An arginine on an exposed strand, able to offer both its backbone and its charged side chain to a partner, stood out at this site on the protein component of bacterial ribonuclease P. A neighbouring helix carried a phenylalanine among acidic residues. All structures and outcomes here came from computational prediction and were not confirmed by experiment.

Target sequence: MNPLKGNKKIDFLFEKGVRFSSEFVRCVFLKQETDELFYVVSVPKKSFPRAVDRNKIKRRLREILRKNDGVFKKNGFGWYMIIYTHSSFVDFDLLDKDVCSLFKK

Starting nanobody: QVQLVESGGGSVQAGGSLRLSCAASGNTSSILLTGWFRQAPGKEREGVAALFSIYDIPYYADSVKGRFTVSLDNAKNTVYLQMNSLKPEDTALYYCAAEGPRHVPTQGPFSAFDYWGQGTQVTVSA

Modelled complex:
Amino acid sequence: MNPLKGNKKIDFLFEKGVRFSSEFVRCVFLKQETDELFYVVSVPKKSFPRAVDRNKIKRRLREILRKNDGVFKKNGFGWYMIIYTHSSFVDFDLLDKDVCSLFKK
Amino acid sequence: QVQLVESGGGSVQAGGSLRLSCAASGNTSSILLTGWFRQAPGKEREGVAALFSIYDIPYYADSVKGRFTVSLDNAKNTVYLQMNSLKPEDTALYYCAAEGPRHVPTQGPFSAFDYWGQGTQVTVSA
């Protein structure tokens, strides 16, 4: 899973992407004609003013994404944004399970 | 569990300006998208402006581009709509709205708003 880069891609992702929700995260996905996954993770400053706390959550989300790329490949190839929307830390195993539930119907 | 309260509506002559405010309260931590909608008499409600808060990314209806600006004050949990160069066609009841938690996938900046204010009237005279 490769980093998604470029501010114009982020604008387009929010305009055209499909939004998914789970208990602790929101996901925005835009299908692309590619066989790769591109991602960006985000943690709002409003909920976590300290950079150390945001970076801790970002590292956990990136690990979960690498670990579960099969779940994302099954949903589709393209651009993914994962946004942490919970106001406190969540146990790693609980967050992992929650992210893997994003695309269940 | 989110309350939205609009203010700043009123009467103005064409070419004038107004600024609408939308104060949010309650459990606002999960709000990704806020927006402004308007409804003129005999017309369907239409999206005017929307804001994806975490990247401050605005979207506008074509009819208001270049005249209206949406912005957010995170410290006050308040979204603003600055309306310049107002026209009689802008006369409407303006609603603030916010996207809530959802269980189904959604698409686009003007879709799937769950929380709504009561509306504030904007009247533009020729």
């Amino acid at each position: 899973m490769n980093p998604l880069k470029g501010n114009k891609k982020i604008d387009f992702l929010f305009e055209k992407g499909v939004r998914f929700s789970s208990e602790f995260v929101r996901c925005v996905f835009l299908k692309q004609e590619t066989d790769e996954l591109f991602y960006v993770v985000s943690v709002p400053k409003k909920s976590f003013p300290r950079a150390v706390d945001r970076n801790k959550i970002k590292r956990r989300l990136r690990e979960i994404l690498r670990k579960n790329d099969g779940v994302f490949k099954k949903n589709g190839f393209g651009w993914y944004m994962i946004i942490y929307t919970h106001s406190s830390f969540v146990d790693f195993d609980l967050l992992d399970k929650d992210v893997c539930s994003l695309f269940k119907k | 569990q989110v309350q939205l309260v609009e203010s700043g509506g009123g009467s103005v002559q064409a070419g004038g300006s107004l600024r609408l405010s939308c104060a949010a309260s309650g459990n606002t931590s999960s709000i990704l998208l806020t927006g402004w909608f308007r409804q003129a008499p005999g017309k369907e409600r239409e999206g005017v402006a929307a804001l994806f808060s975490i990247y401050d990314i605005p979207y506008y209806a074509d009819s208001v581009k270049g005249r209206f600006t949406v912005s957010l004050d995170n410290a006050k949990n308040t979204v603003y709509l600055q309306m310049n160069s107002l026209k009689p066609e802008d006369t409407a009841l303006y609603y603030c709205a916010a996207e809530g938690p959802r269980h189904v996938p959604t698409q686009g900046p003007f879709s799937a708003f769950d929380y709504w204010g009561q509306g504030t009237q904007v009247t533009v005279s020729a």

Numbering is sequential along each chain, without an antibody scheme. The binder's CDR3 ran alongside the target's Arg19, while CDR2 covered the target's Phe14 and nearby hydrophobic residues. Each variant was made from the baseline, the best design up to that point.

Put simply, Val104Ile with Gly108Ser was predicted to make the binder stick much less tightly, and the starting design remained the baseline. Val104 had only grazed the target's Arg19, whereas the backbone of Gly108 had hydrogen-bonded to it. A side chain at 108 may have crowded that approach, but the variant had no reliable pose in which to check.

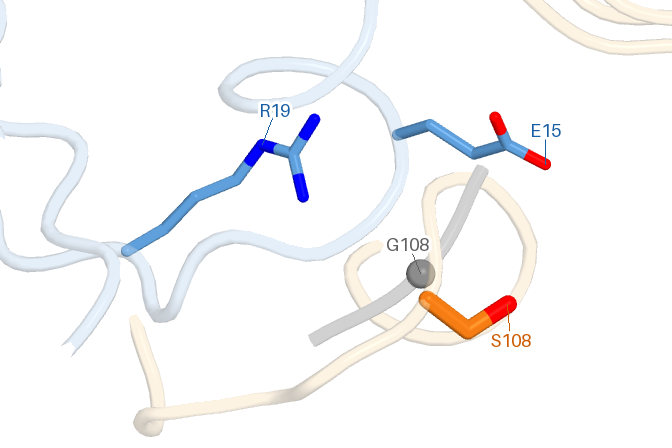
Gly108Ser near the target's Glu15 and Arg19, with the old residue in gray, the new in orange and the target's residues in blue. These views use one predicted model apiece and draw its polar contacts as dashes; the discussion ignores those that don't recur across predictions.

The Leu33Tyr and Phe52Leu variant probably bound better, according to the model, and became the baseline. Leu33 had scarcely reached the target's Arg19; tyrosine packed against both Arg19 and Phe14. Leu52 kept the Phe14 contact and gave up Arg19, suggesting that the two positions had traded bulk. The binder's Tyr55 also gained a hydrogen bond to the target's Ser42, although its Tyr59 lost two to the helix backbone.

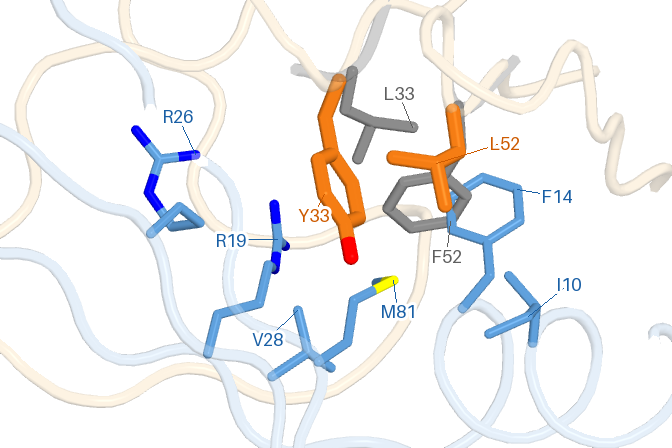
Phe52Leu and Leu33Tyr around the target's Phe14, Arg19 and Arg26.

Ile54Phe with Thr106Glu was expected to render the binder far less potent and was discarded. Ile54 had fitted against the target's Ser42, Pro44 and Ile83, and the flat ring lost Ser42. Glu106 preserved the backbone pairing with the target's Arg19 but formed no salt bridge.

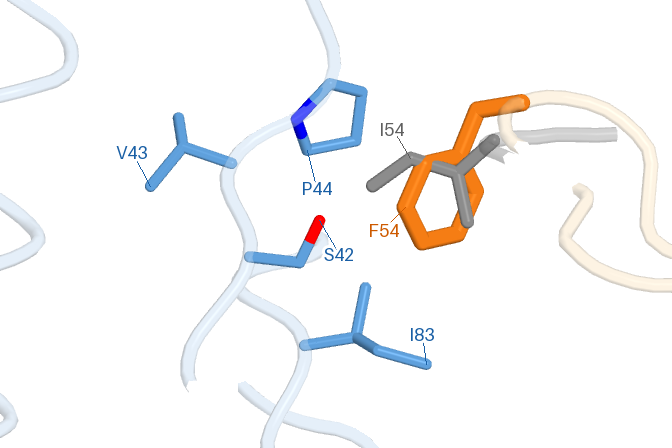
Ile54Phe beside the target's Ser42, Pro44 and Ile83.

The computed binding call for Ser30Thr, Glu99Lys and Thr106Ser was a large loss, leaving the baseline unchanged. No dependable pose emerged. Ser30 had been peripheral and Thr106 had bonded through its backbone, but Glu99 had formed salt bridges with the target's Arg19 and Arg26. Placing a positive charge between two arginines was the likeliest cause.

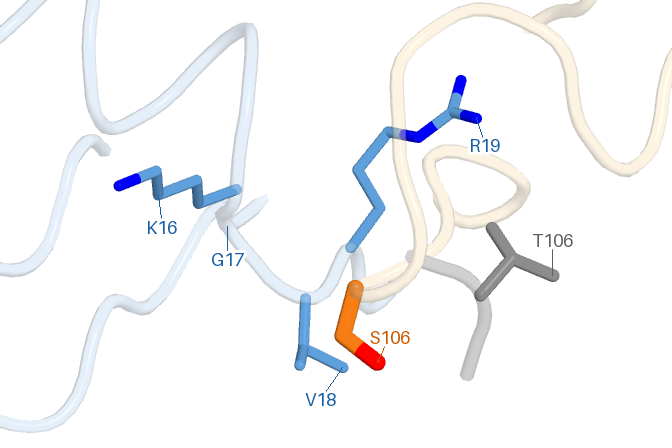
Thr106Ser near the target's Val18 and Arg19, with the variant laid onto the earlier design's pose.

Ile54Leu and Pro109Arg yielded a much looser binder in the prediction and were dropped. Leucine, which branches farther from the backbone than isoleucine, retained only the target's Pro44. Arg109 replaced proline's packing on the target's Phe14 with salt bridges to Asp11 and Glu15, while the binder's Ile57 and Tyr59 also left Phe14. The charge pairs apparently could not repay the lost packing.

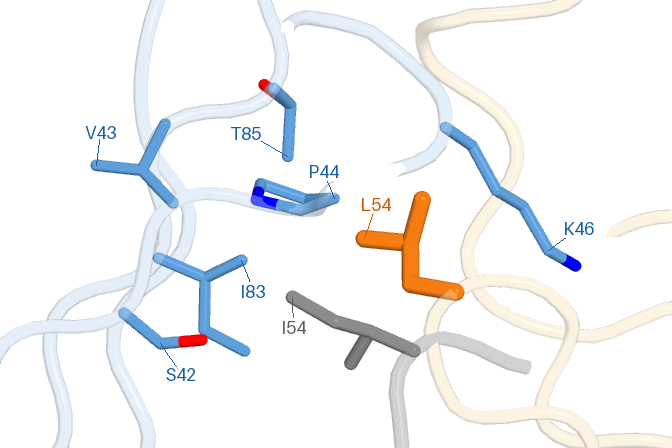
Ile54Leu among the target's Ser42, Pro44 and Ile83.

For the Leu52Val, Tyr59Lys and Val104Gln variant, predicted affinity fell, and the baseline stood. Val52 still touched the target's Phe14, Lys59 added salt bridges to its Asp11 and Glu15, and position 104 remained marginal. However, the binder's Tyr55 lost its bond to the target's Ser42, and Ile54 slipped off the target's Ile83, perhaps because CDR2 had shifted.

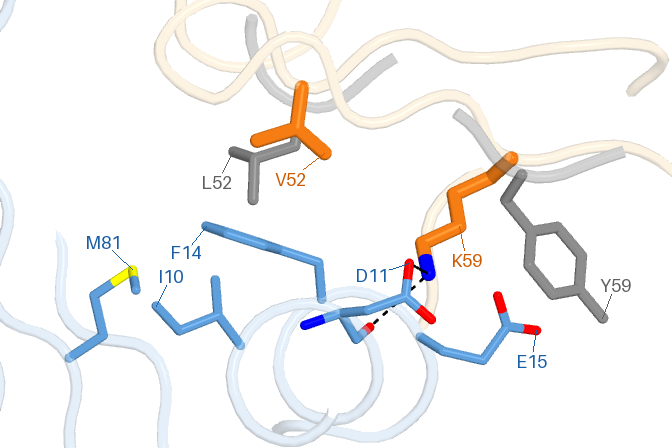
Tyr59Lys and Leu52Val facing the target's Asp11, Phe14 and Glu15.

Tyr33Asp with Gly100Ile made the modelled binder stick far less tightly and was rejected. Aspartate formed a salt bridge with the target's Arg26 but surrendered tyrosine's packing on Phe14 and Arg19. Ile100 found no stable contact where glycine had brushed the target's Arg26. Putting a carboxylate beside a hydrophobic patch may have cost more than the bridge returned.

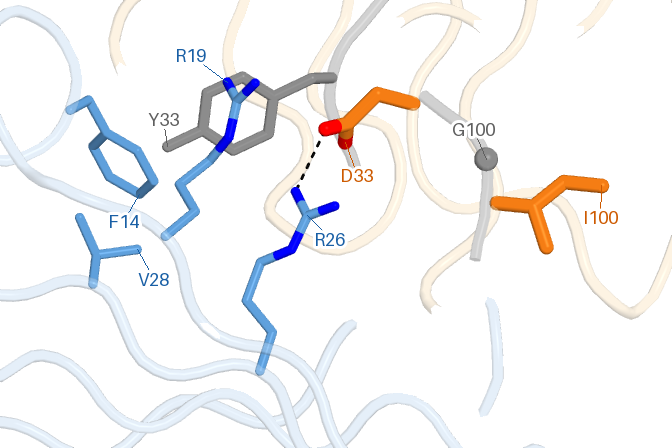
Tyr33Asp and Gly100Ile near the target's Phe14, Arg19 and Arg26.

The Glu99Lys and Thr106Leu variant probably bound much worse, by the model's estimate, and was set aside. Once more, reversing the charge that had paired with the target's Arg19 and Arg26 left no credible pose. The recurrence implicated Lys99, although both such variants had also altered position 106.

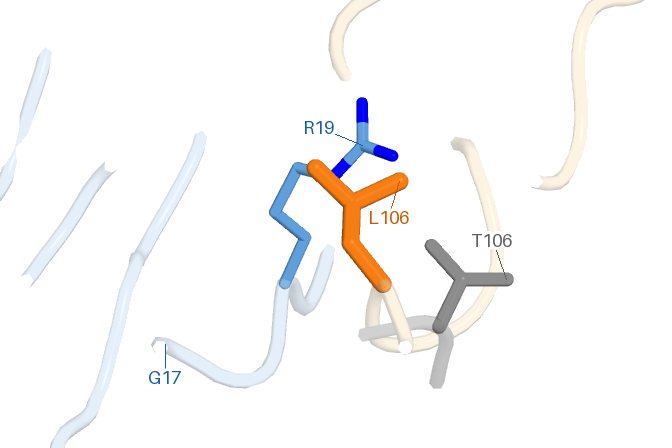
Thr106Leu by the target's Gly17 and Arg19, with the variant laid onto the earlier design's pose.

Arg102Lys, Pro105Ile and Pro109Tyr were predicted to render the binder far less potent and were not kept. The backbone of Arg102 had bonded to the target's Ser21, Pro105 had rested on its Phe20, and Pro109 on its Phe14 and Glu15. Removing two prolines may have loosened CDR3, but the new pose was too uncertain to interpret.

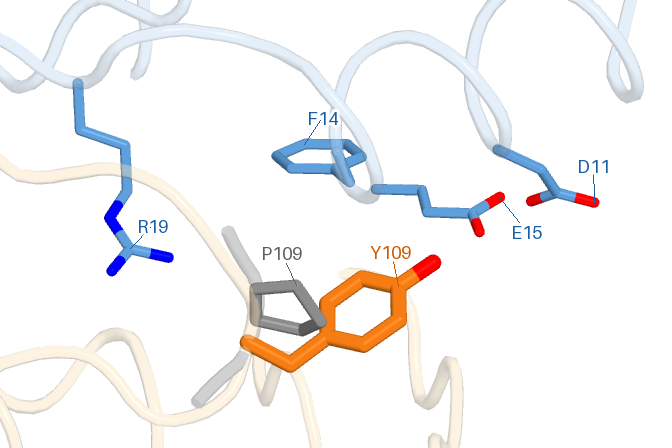
Pro109Tyr near the target's Asp11, Phe14 and Glu15.

The predicted binding call for Ile54Phe, Pro58Tyr and Tyr59Lys was a heavy loss, so the baseline held. Phe54 kept only the target's Pro44, and position 58 stayed barely in reach of its Phe14. Lys59 preserved tyrosine's packing and added a salt bridge to the target's Glu15, again apparently too little to offset a poorer fit at 54.

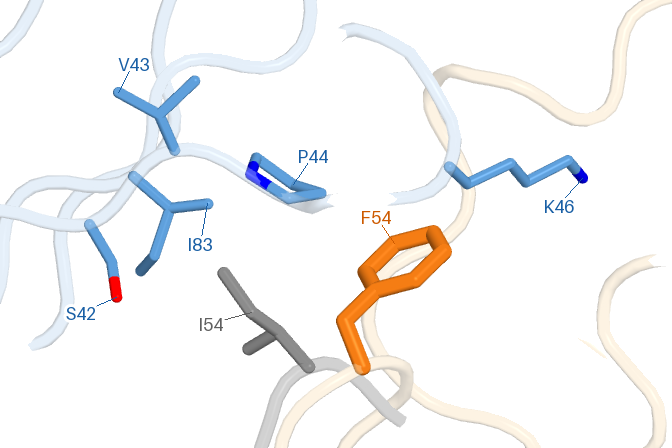
Ile54Phe against the target's Ser42, Pro44 and Ile83.

Leu32Ile, Tyr33Leu and Ser111Thr yielded a tighter binder in the model, and all three were carried forward. Ile32 kept the target's Arg26 and Ile83 but released Thr85, and the restored Leu33 packed on Phe14 without tyrosine's Arg19 contact. Thr111 added a side-chain hydrogen bond to the target's Arg19 alongside the existing backbone bond. The binder's Tyr59 also gained bonds to the target's Asp11. These polar contacts may have helped, though no substitution was tested alone.

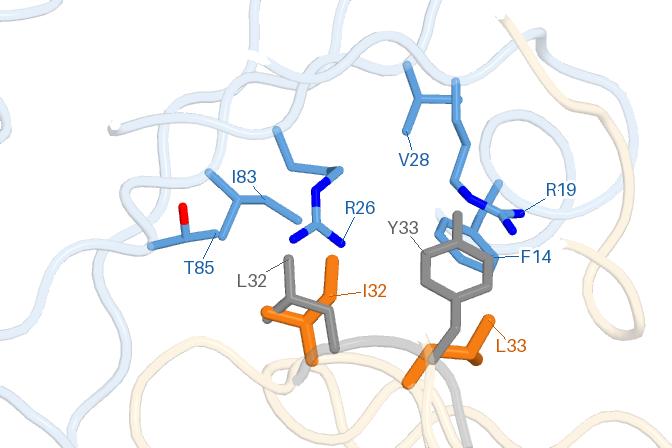
Leu32Ile and Tyr33Leu beside the target's Phe14, Arg26 and Ile83.

For the Tyr55Trp and Arg102Tyr variant, computed affinity fell sharply, and neither substitution was retained. Tryptophan kept tyrosine's packing on the target's Ile10, Ser42 and Met81 and reached Ile83, but lost the hydrogen bond to Ser42. Position 102, already marginal, made no lasting contact. The hydroxyl of Tyr55 may therefore have mattered more than added surface.

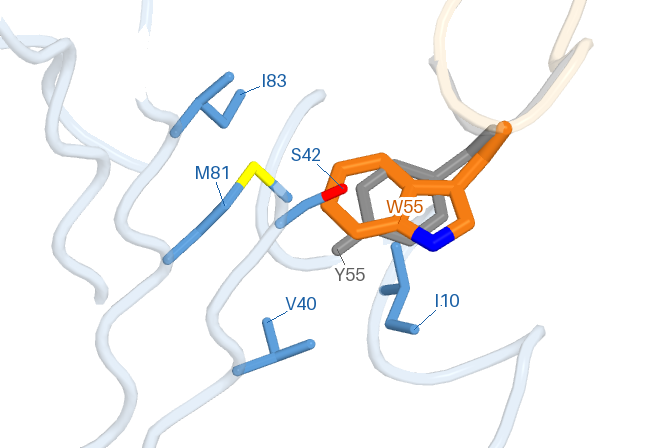
Tyr55Trp among the target's Ile10, Ser42, Met81 and Ile83.

Ser29Asp with Pro109Gly was expected to make the binder stick much less tightly and was abandoned. Asp29 turned glancing contacts into a hydrogen bond with the target's Ser47 and packing on Ser87. Gly109 exchanged packing on the target's Glu15 for a backbone bond to Phe14. Meanwhile the binder's Ile54 lost the target's Ser42 and Val43, possibly as a more flexible CDR3 let the binder shift.

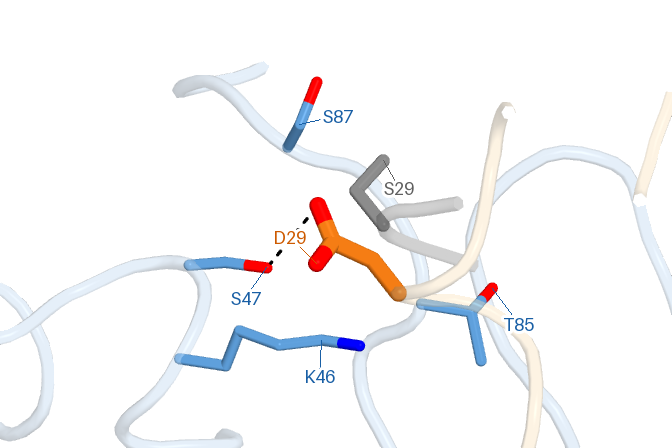
Ser29Asp near the target's Lys46, Ser47 and Ser87.

The Leu52Asn, Ile54Val and Thr111Gly variant probably bound far worse, as modelled, and did not displace the baseline. Asn52 still met the target's Phe14, but with a polar amide. The shorter Val54 kept only the target's Pro44, and Gly111 lost both bonds to its Arg19. Any of the three could have contributed.

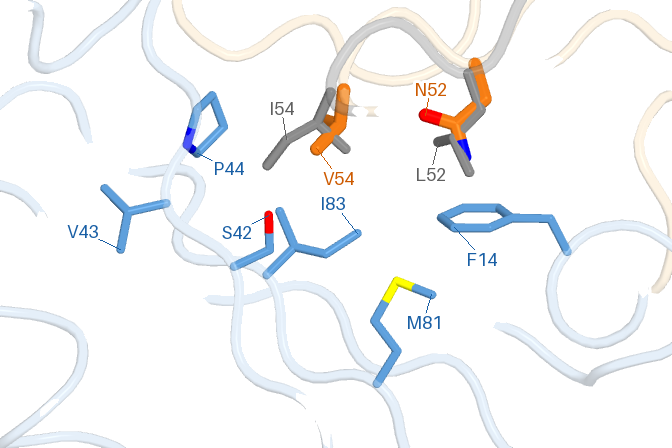
Ile54Val and Leu52Asn near the target's Phe14, Pro44 and Ile83.

Thr28Trp, Ile57Tyr and Pro109Tyr were computed to render the binder much less potent and were discarded. Trp28 forfeited threonine's hydrogen bonds to the target's Lys46, and Tyr57 traded the target's Ile10 for Asn7. Tyr109 gained a bond to the target's Asp11 and packing on Phe14, but the binder's Leu33 and Ile54 lost contacts, as if the larger rings had displaced it.

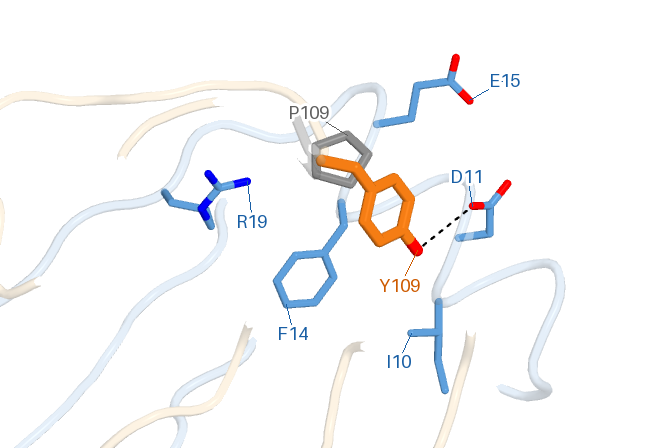
Pro109Tyr facing the target's Asp11, Phe14 and Glu15.

The modelled binding call for Gly100His with Thr106Val was a gain, and this variant became the baseline. Neither residue at 100 touched the target consistently. Valine, shaped like threonine but nonpolar, kept the backbone pairing with the target's Arg19 and also packed against it, plausibly along the arginine's aliphatic stem. The binder's Ile32 gained the target's Phe14, and Pro101 its Arg26, so an indirect role for His100 remained possible.

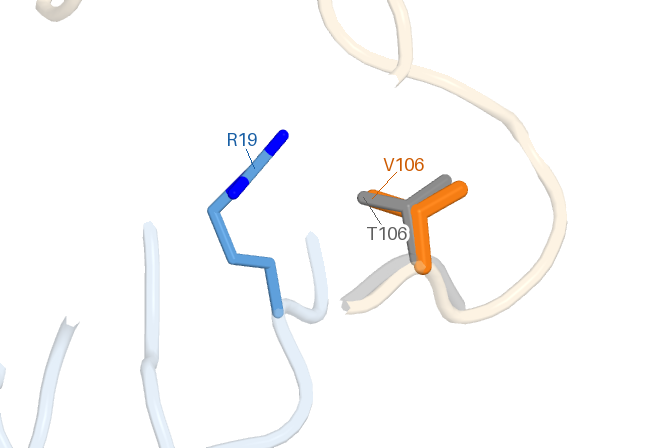
Thr106Val beside the target's Arg19.

Tyr55Ile, Pro101Leu and Arg102Tyr yielded a much looser predicted binder and were rejected. Ile55 stayed on the target's Met81 and reached Ile83, but lost Ile10 and the Ser42 hydrogen bond. Leu101 weakened proline's contact with the target's Arg26, and a new backbone bond from Tyr102 to the target's Ser21 evidently did not compensate.

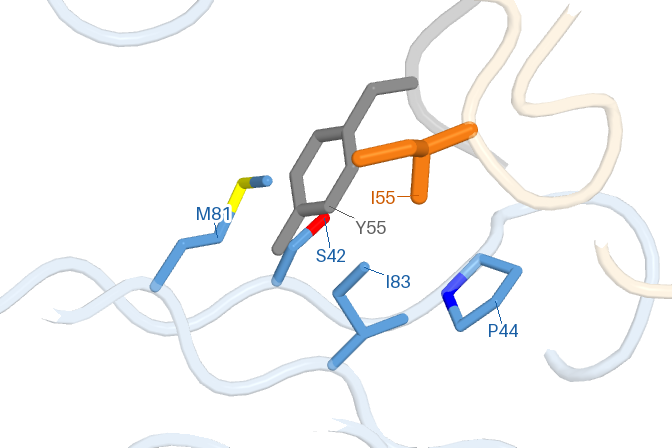
Tyr55Ile near the target's Ser42, Met81 and Ile83, with the old binder laid onto the new pose.

The best design overall carried Leu32Ile, Phe52Leu, Gly100His, Thr106Val and Ser111Thr. It had a confidently modelled interface and was predicted to bind far better than the starting nanobody.

Final sequence: QVQLVESGGGSVQAGGSLRLSCAASGNTSSIILTGWFRQAPGKEREGVAALLSIYDIPYYADSVKGRFTVSLDNAKNTVYLQMNSLKPEDTALYYCAAEHPRHVPVQGPFTAFDYWGQGTQVTVSA

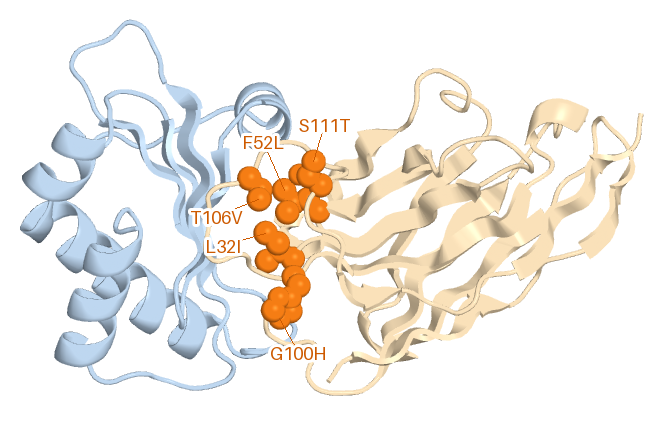
The final complex, with the target in pale blue, the binder in pale orange and side chains that differ from the start as orange spheres.

Because substitutions always came in groups, the preferences at single positions remained inferences. Around the target's Arg19, the predictions favored backbone bonds from binder positions 106, 108 and 111, with valine, glycine and threonine there, and an acidic Glu99 bridging to both Arg19 and Arg26. Over the target's Phe14 they favored aliphatic residues at 32, 33 and 52. Binder Ile54 suited the surface formed by the target's Ser42, Val43, Pro44 and Ile83, while tyrosines at 55 and 59 combined packing with hydrogen bonds to the target's Ser42 and Asp11. The predictions disfavored a positive charge at 99, reshaping Ile54 or Tyr55, replacing the CDR3 prolines, and gaining salt bridges at the expense of close packing.